# Refining a minibinder against a thioredoxin-dependent peroxiredoxin

A site that mixes positive charges, exposed backbone and nonpolar side chains asks several things of a binder at once. On this thioredoxin-dependent peroxiredoxin, lysines and an arginine share the surface with the start of a helix and a stretch bearing methionine and tyrosine. A binder must cover nonpolar surface while finding partners for the polar groups it shields from water.

Target sequence: MTDTIQLPNQNFPATTGEVNLTEVPTEWLIVYFYPKDSTPGCTTQAVGFSCLKDQFDALQTTIIGVSRDSVKAHQNFTEKQALTINLISDKEEVLCKHFDVIKEKNMYGKKVMGIERSTFIFHNGKLVKEYRKVKAAGHAEQVLEDLKALQA

Starting design, a 79-residue helical minibinder: GPSPSSEERRRRLRARIERLMERARRVIAEARRRGDLRRARRIEEELDQIEDMRDHTDPAEETEAELAAQVDFLERLLQ

In silico complex, binder last:
Amino acid sequence: MTDTIQLPNQNFPATTGEVNLTEVPTEWLIVYFYPKDSTPGCTTQAVGFSCLKDQFDALQTTIIGVSRDSVKAHQNFTEKQALTINLISDKEEVLCKHFDVIKEKNMYGKKVMGIERSTFIFHNGKLVKEYRKVKAAGHAEQVLEDLKALQA
Amino acid sequence: GPSPSSEERRRRLRARIERLMERARRVIAEARRRGDLRRARRIEEELDQIEDMRDHTDPAEETEAELAAQVDFLERLLQ
């Protein structure tokens, strides 16, 4: 059910500058949430979106990643992996709570709260598709394919 | 002669984990081709949990013991 998540009209710190999700310069916006910089799946996902960025640009689409890591961590991750997408630092979980992506996880037999990998597609500020419980492998390619279908 | 550093040992364990996970994906595909869907789903579910666990853990903070446990689990899963 793709109802009623609205983009918050506020600034968030990011790898470069600040980002207001209501002010992206493109018709389409992809916001994706991932657990932690420099981990295997999160790297696969970010590199995947970065490698496909020219195709997303051709489709009038901005891609923004979100995690709870610091801006400095995002800058290091971006440099090490040559990422071409911007990353929001959501240390206070404002976006994570707004998108309801903090879920209970089993970590070495302990129950902890963490980010469930999720992706959201907006068209002109309106939510049109969401992915929950995302597997990182192949995801950027699947999102590109789905975006093309949404735009058809 | 000199023994590998702790960092080198962790790097080797991570590389082994990557190879075991890739092998698990091939075993899943093979099980599906043979129609053994229960085996394919079981392995896939366990692999998904390992991937999620690794993605919530800072690589710099993973211990050799944690990495070795992941190797042991993957090896048992593939038997």

All structures here are computed, and each shift in binding reflects how a structure prediction rates the interface, with nothing measured. Every round alters the best design so far, called the baseline.

Round 1. The change is D55L, in binder helix 2. Asp55 forms a salt bridge with target Arg117, hydrogen-bonds to Thr39 and the Gly41 backbone, and rests against Gly41 and Cys42. Predicted binding is much weaker. No reliable pose emerges, probably because leucine can neither balance the arginine's charge nor accept a hydrogen bond with its side chain. Asp55 stays.

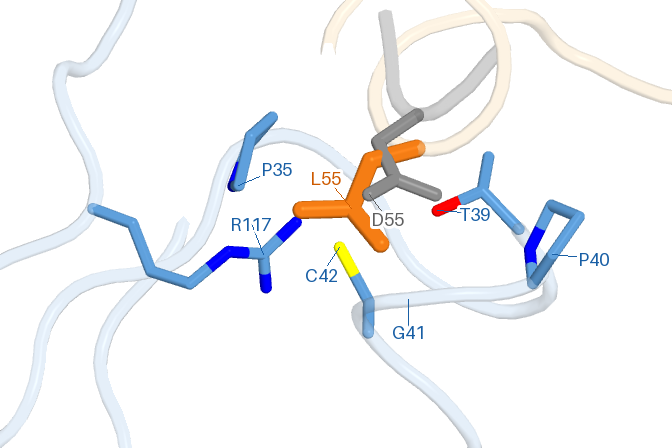
D55L overlaid on the baseline pose, with the old side chain gray, the new one orange and target residues, including Thr39, Gly41 and Arg117, blue. Throughout, dashed lines are the polar contacts of just the one model drawn; some don't hold up in repeat predictions, and the text doesn't count them.

Round 2. A65E alters a helix 3 alanine that has no steady target contact. The change is predicted to be neutral and is not kept. Glu65 finds no lasting partner either, suggesting that it faces solvent, although binder Ile50 now meets target Tyr108.

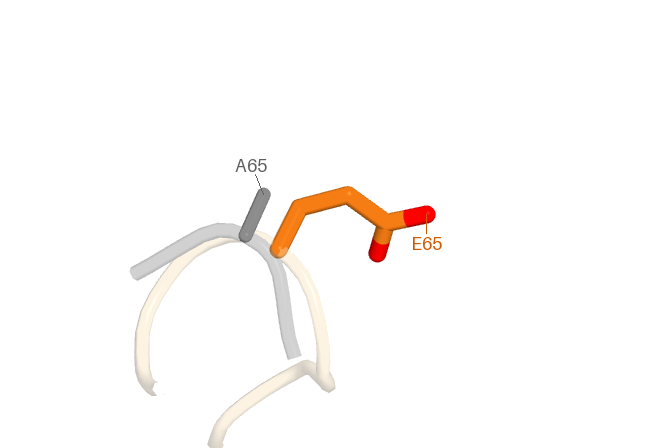
A65E, with no target residue close enough to draw.

Round 3. M53I and R54M alter neighbors in helix 2. Met53 lies against target Tyr108, while Arg54 only grazes target Thr39 and Pro40. Expected affinity is about the same, so the baseline stands. Ile53 touches target Met107 and Tyr108, and Met54 remains peripheral. One nonpolar side chain seems able to replace another at position 53.

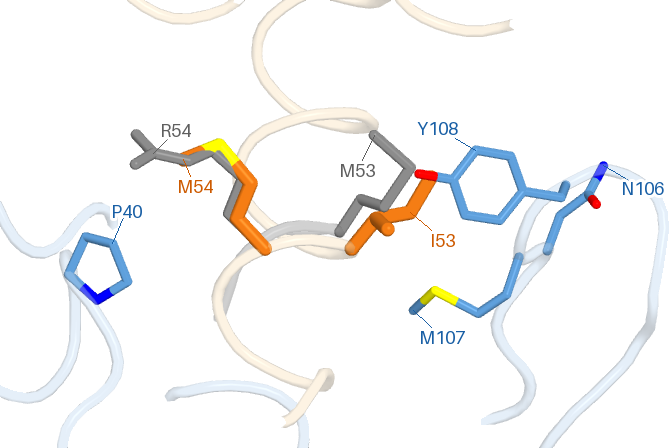
M53I and R54M near target Pro40, Met107 and Tyr108.

Round 4. D55I returns to the aspartate that pairs with target Arg117 and the Gly41 backbone. It is expected to reduce affinity sharply and is discarded. The binder cannot be placed with confidence. With two nonpolar replacements behaving alike, the likely cause is loss of the carboxylate.

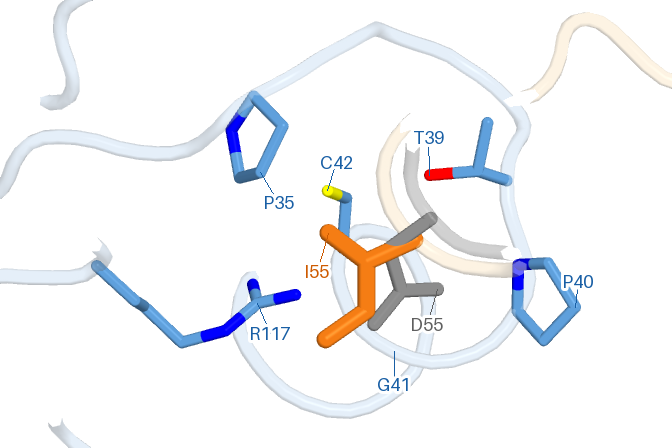
D55I overlaid on the baseline pose beside target Gly41, Cys42 and Arg117.

Round 5. H56E in helix 2 accompanies F73Y in helix 3. His56 contacts target Pro35, Lys105 and Met107 and hydrogen-bonds to the Ile115 backbone, while Phe73 has no steady contact. The pair is predicted to be beneficial and enters the baseline. Glu56 stays against target Pro35 and forms a salt bridge with Lys105, and Tyr73 settles on target Tyr108 and Gly109. The pose also shifts: binder Glu46 and Gln49 hydrogen-bond to target Asn106, and binder Ile50 meets Tyr108. Binder Glu44 and Asp52 lose their respective salt bridges to target Lys135 and Lys105, and binder Met53 leaves Tyr108. Charge pairing and aromatic packing may both help, but their effects cannot be separated.

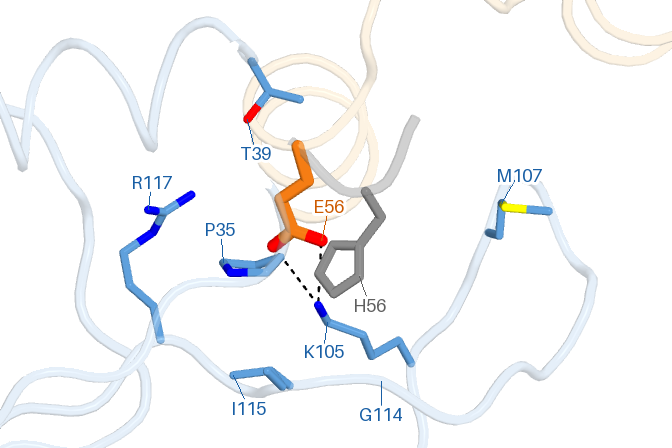
H56E among target Pro35, Lys105, Met107 and Ile115.

Round 6. The changes are E46K and Q70Y. Glu46, in helix 2, hydrogen-bonds to target Asn106, and Gln70, in helix 3, both touches and hydrogen-bonds to target Tyr108. Together they are predicted to be strongly deleterious, and neither is kept. With no dependable pose, the charge reversal and the added bulk are both plausible causes.

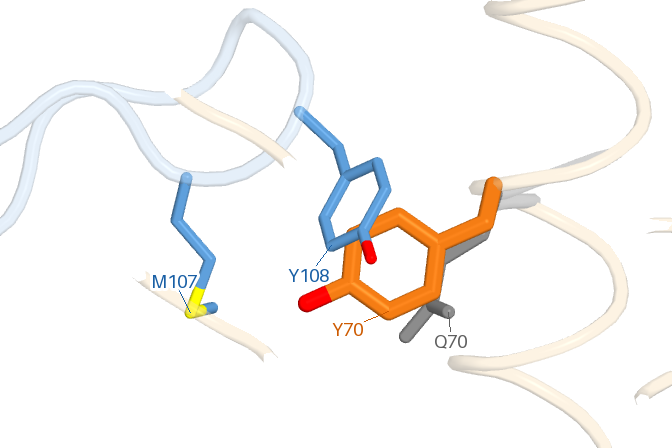
Q70Y overlaid on the baseline pose near target Met107 and Tyr108.

Round 7. E56N replaces the glutamate that touches target Pro35 and pairs with Lys105. Predicted binding is far weaker, so Glu56 remains. The complex becomes uncertain. Glutamate and the original histidine both reach that lysine, whereas asparagine may offer too little reach and surface, with no charge to compensate.

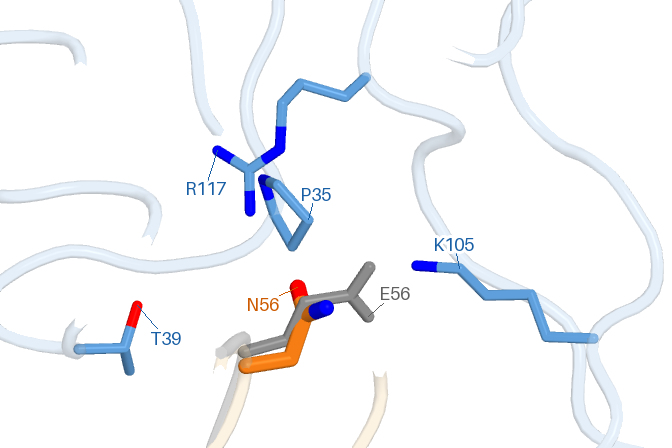
E56N overlaid on the baseline pose beside target Pro35 and Lys105.

Round 8. I50V is combined with T57G. Ile50, in helix 2, leans on target Tyr108, and Thr57, in the following loop, brushes target Thr39 and Pro40. This pair is expected to reduce affinity greatly and is dropped. No convincing pose remains. Valine may cover less of the tyrosine ring, or glycine may loosen the loop.

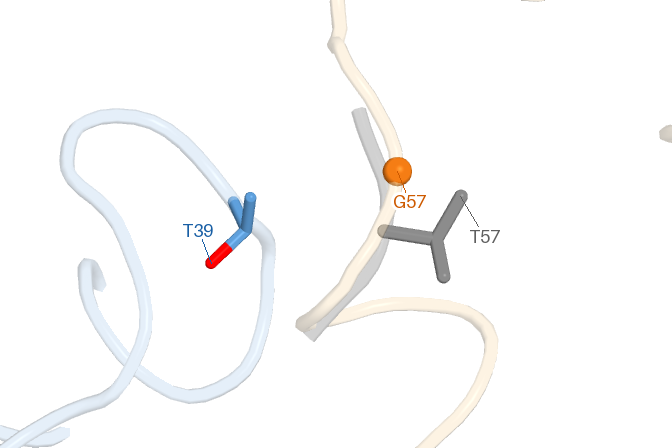
T57G near target Thr39.

Round 9. D48L and M53D both fall in helix 2, where Asp48 forms a salt bridge with target Lys135 and Met53 contacts target Met107. Expected affinity falls steeply, leaving the baseline unchanged. The binder's placement is unresolved, but either mismatch could contribute: leucine cannot pair with a charge, and aspartate is costly to bury against methionine.

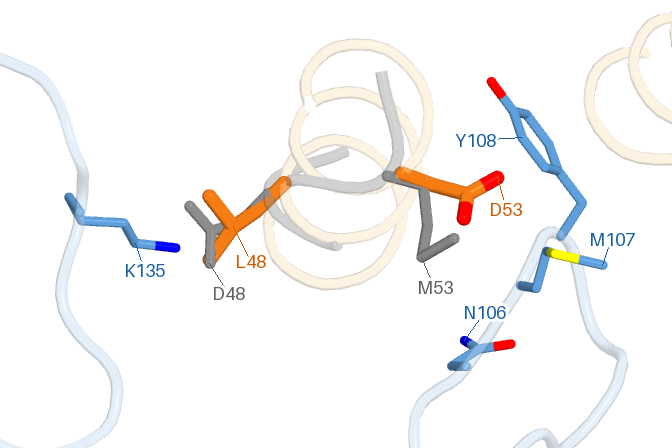
D48L and M53D overlaid on the baseline pose near target Met107, Tyr108 and Lys135.

Round 10. Q70H replaces the glutamine that lies against target Tyr108 and hydrogen-bonds to it. Predicted binding is essentially unchanged, and Gln70 is retained. His70 keeps the packing without the hydrogen bond, so that bond may be dispensable when a modest ring fills the space.

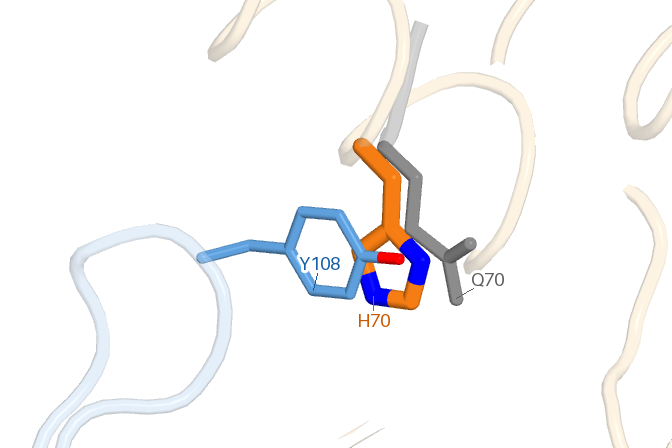
Q70H beside target Tyr108.

Round 11. D48P changes the helix 2 aspartate paired with target Lys135. It is predicted to be deleterious and is set aside. Pro48 makes no steady contact. The missing salt bridge probably matters, and proline, which lacks a backbone amide hydrogen, may also disturb the helix.

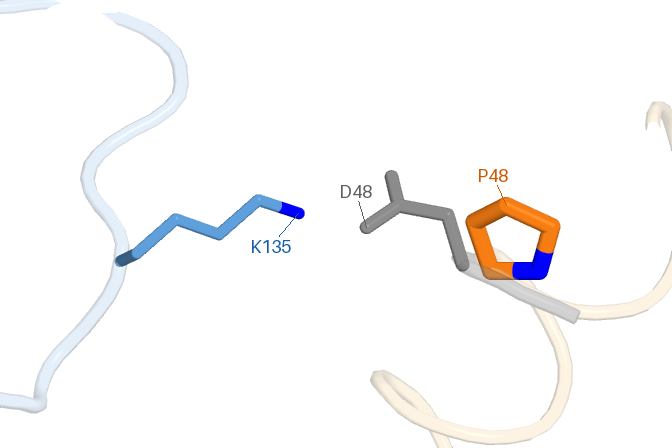
D48P near target Lys135.

Round 12. R54P comes with Y73H. Arg54 only skims target Pro40 and Tyr108, whereas Tyr73 rests on target Tyr108 and Gly109. Predicted binding is much weaker, and both changes are rejected. There is no trustworthy pose. Proline could distort helix 2, while histidine could supply too little aromatic surface.

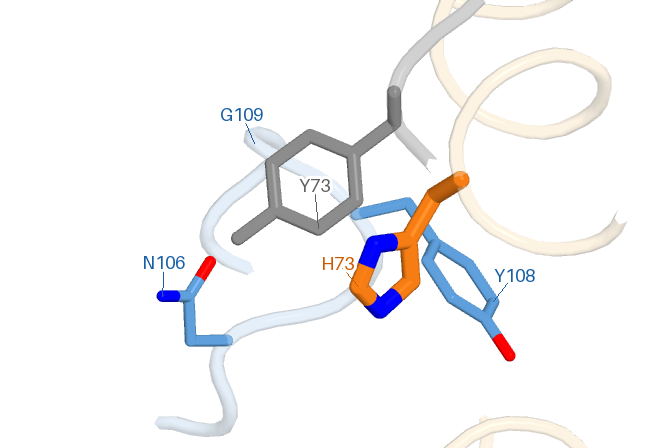
Y73H near target Asn106, Tyr108 and Gly109.

Round 13. This round joins D52Q with Q70Y. In the current pose, Asp52 of helix 2 touches target Lys135 and forms a salt bridge with it, and Gln70 engages target Tyr108. The combination is expected to reduce affinity severely and is not adopted. No reliable complex emerges. Q70Y also appears in round 6, which casts suspicion on its bulk, but it is never tested alone and the lost charge could matter too.

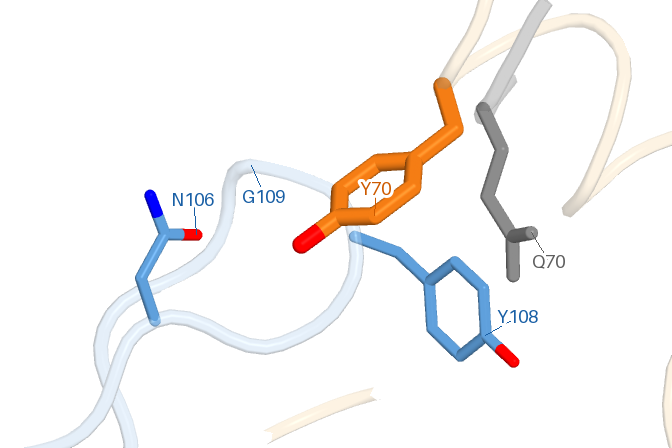
Q70Y with target Asn106, Tyr108 and Gly109.

Round 14. M53F puts an aromatic ring where methionine touches target Met107. The change is predicted to be neutral, so Met53 stays. Phe53 reaches target Met107 and Tyr108, and binder Leu74 also meets that tyrosine. These added contacts bring no clear gain, suggesting again that several nonpolar shapes serve here.

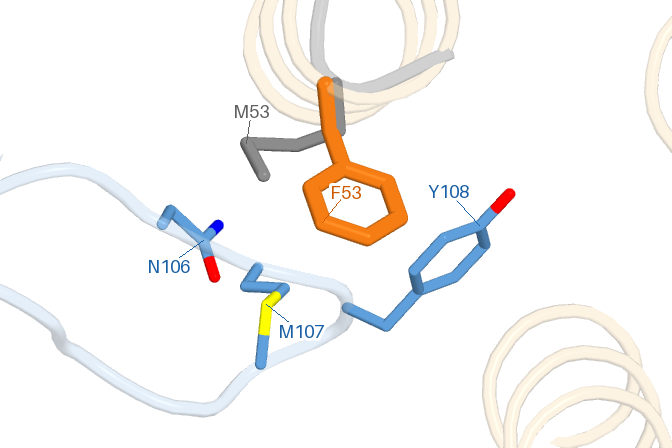
M53F beside target Asn106, Met107 and Tyr108.

Round 15. T57I and Y73F alter the loop threonine that lightly touches target Thr39 and Pro40 and the tyrosine lying on target Tyr108 and Gly109. They are predicted to be highly deleterious, and the baseline holds. No pose is well defined. The tyrosine hydroxyl may matter in the shifted arrangement, though position 57 also changes in round 8 and could itself be sensitive.

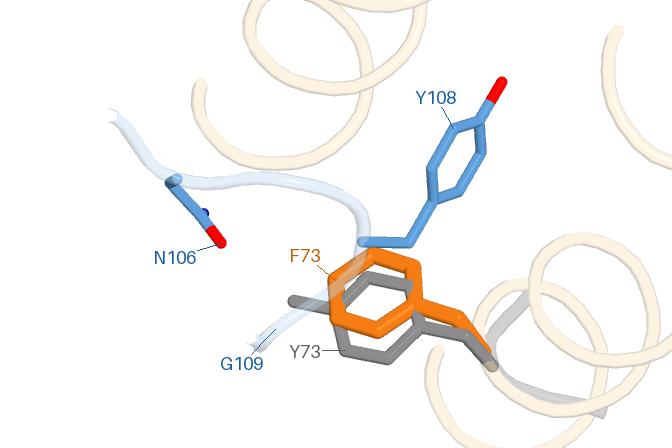
Y73F overlaid on the baseline pose near target Tyr108 and Gly109.

Round 16. Q49A shortens a helix 2 glutamine that contacts and hydrogen-bonds to target Asn106. The change is expected to enhance affinity and is carried forward. Ala49 still touches that asparagine but loses the hydrogen bond, so the contacts do not explain the gain. Alanine may stabilize the helix and avoid the cost of ordering a flexible side chain.

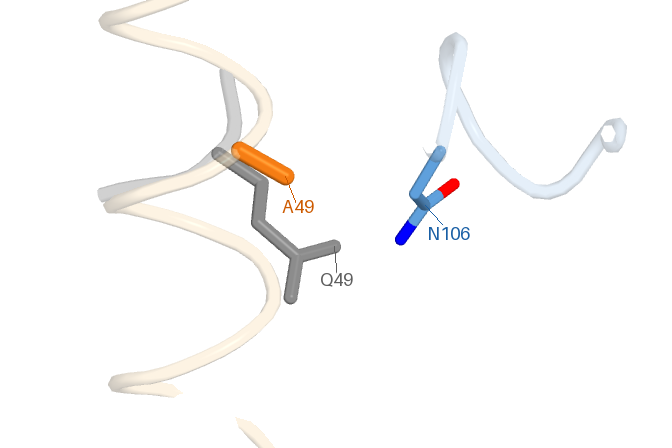
Q49A beside target Asn106.

Round 17. E61Q is paired with A69Y. Glu61, in the binder's loop, forms a salt bridge with target Lys36, and Ala69, in helix 3, has no steady partner. Predicted binding is stronger, and both changes join the baseline. Gln61 makes no lasting contact, but Tyr69 lies against target Tyr108 and Lys110 and hydrogen-bonds to the Tyr108 backbone. Binder Tyr73 also gains a hydrogen bond to the backbone of target Gly109. These contacts plausibly outweigh the lost salt bridge, although neither change is tested alone.

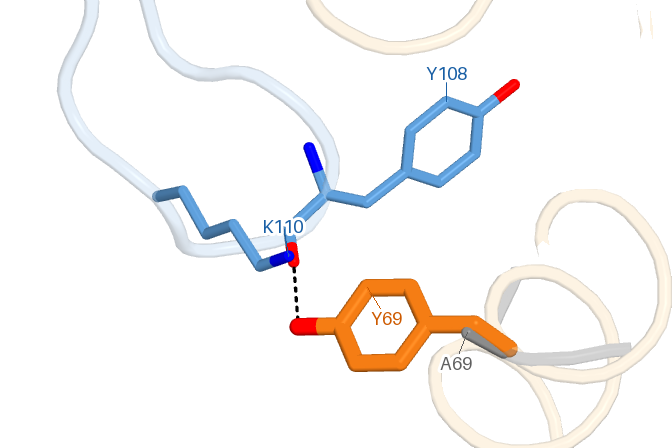
A69Y beside target Tyr108 and Lys110.

Round 18. The changes are P59D and Y73N. Pro59, in the loop, sits against target Pro40, while Tyr73 covers target Tyr108 and Gly109 and hydrogen-bonds to the latter's backbone. Expected affinity drops sharply, and neither is kept. The binder has no dependable placement, perhaps because both changes trade a packing ring for a small polar group.

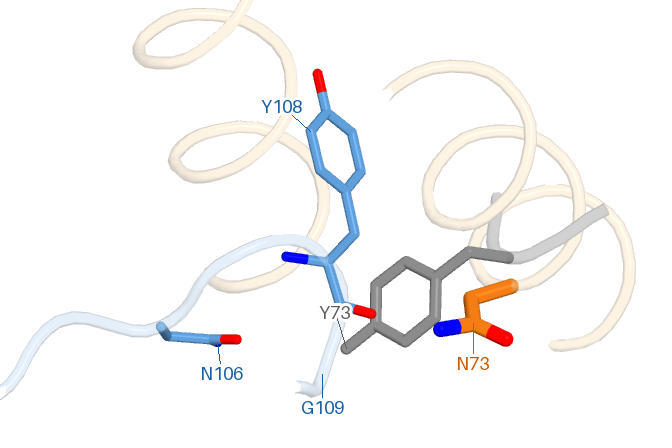
Y73N overlaid on the baseline pose near target Asn106, Tyr108 and Gly109.

The best design comes from round 17 and carries Q49A, H56E, E61Q, A69Y and F73Y. Its predicted binding is far stronger than the starting design's, and its interface is modelled with confidence.

Final sequence: GPSPSSEERRRRLRARIERLMERARRVIAEARRRGDLRRARRIEEELDAIEDMRDETDPAQETEAELAYQVDYLERLLQ

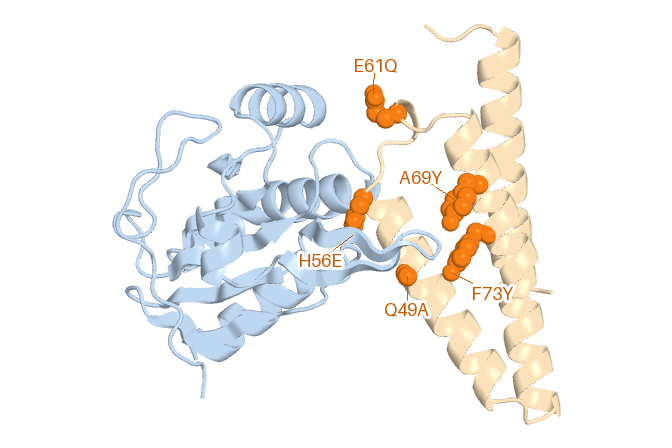
The final complex, with the target pale blue, the binder pale orange and side chains that differ from the start as orange spheres.

For this target, the predictions favor acidic side chains along binder helix 2. The clearest cases are Asp55, beside target Thr39 and Gly41, and Glu56, paired with target Lys105. Binder Asp48 and Asp52 share target Lys135, while Glu46 hydrogen-bonds to target Asn106, where a small alanine at binder position 49 is preferred to glutamine.

They also favor enclosing target Tyr108. Binder Tyr69 and Tyr73 combine ring packing with hydrogen bonds to the target's loop backbone, supported by Ile50 and by glutamine or histidine at position 70. Position 53 accepts several nonpolar side chains against target Met107, and binder Pro59 covers target Pro40.

The predictions argue against nonpolar residues at position 55, asparagine at 56 and proline within helix 2. Paired changes suggest, less certainly, avoiding a charge at 53, tyrosine at 70, and replacements for Thr57 or Tyr73.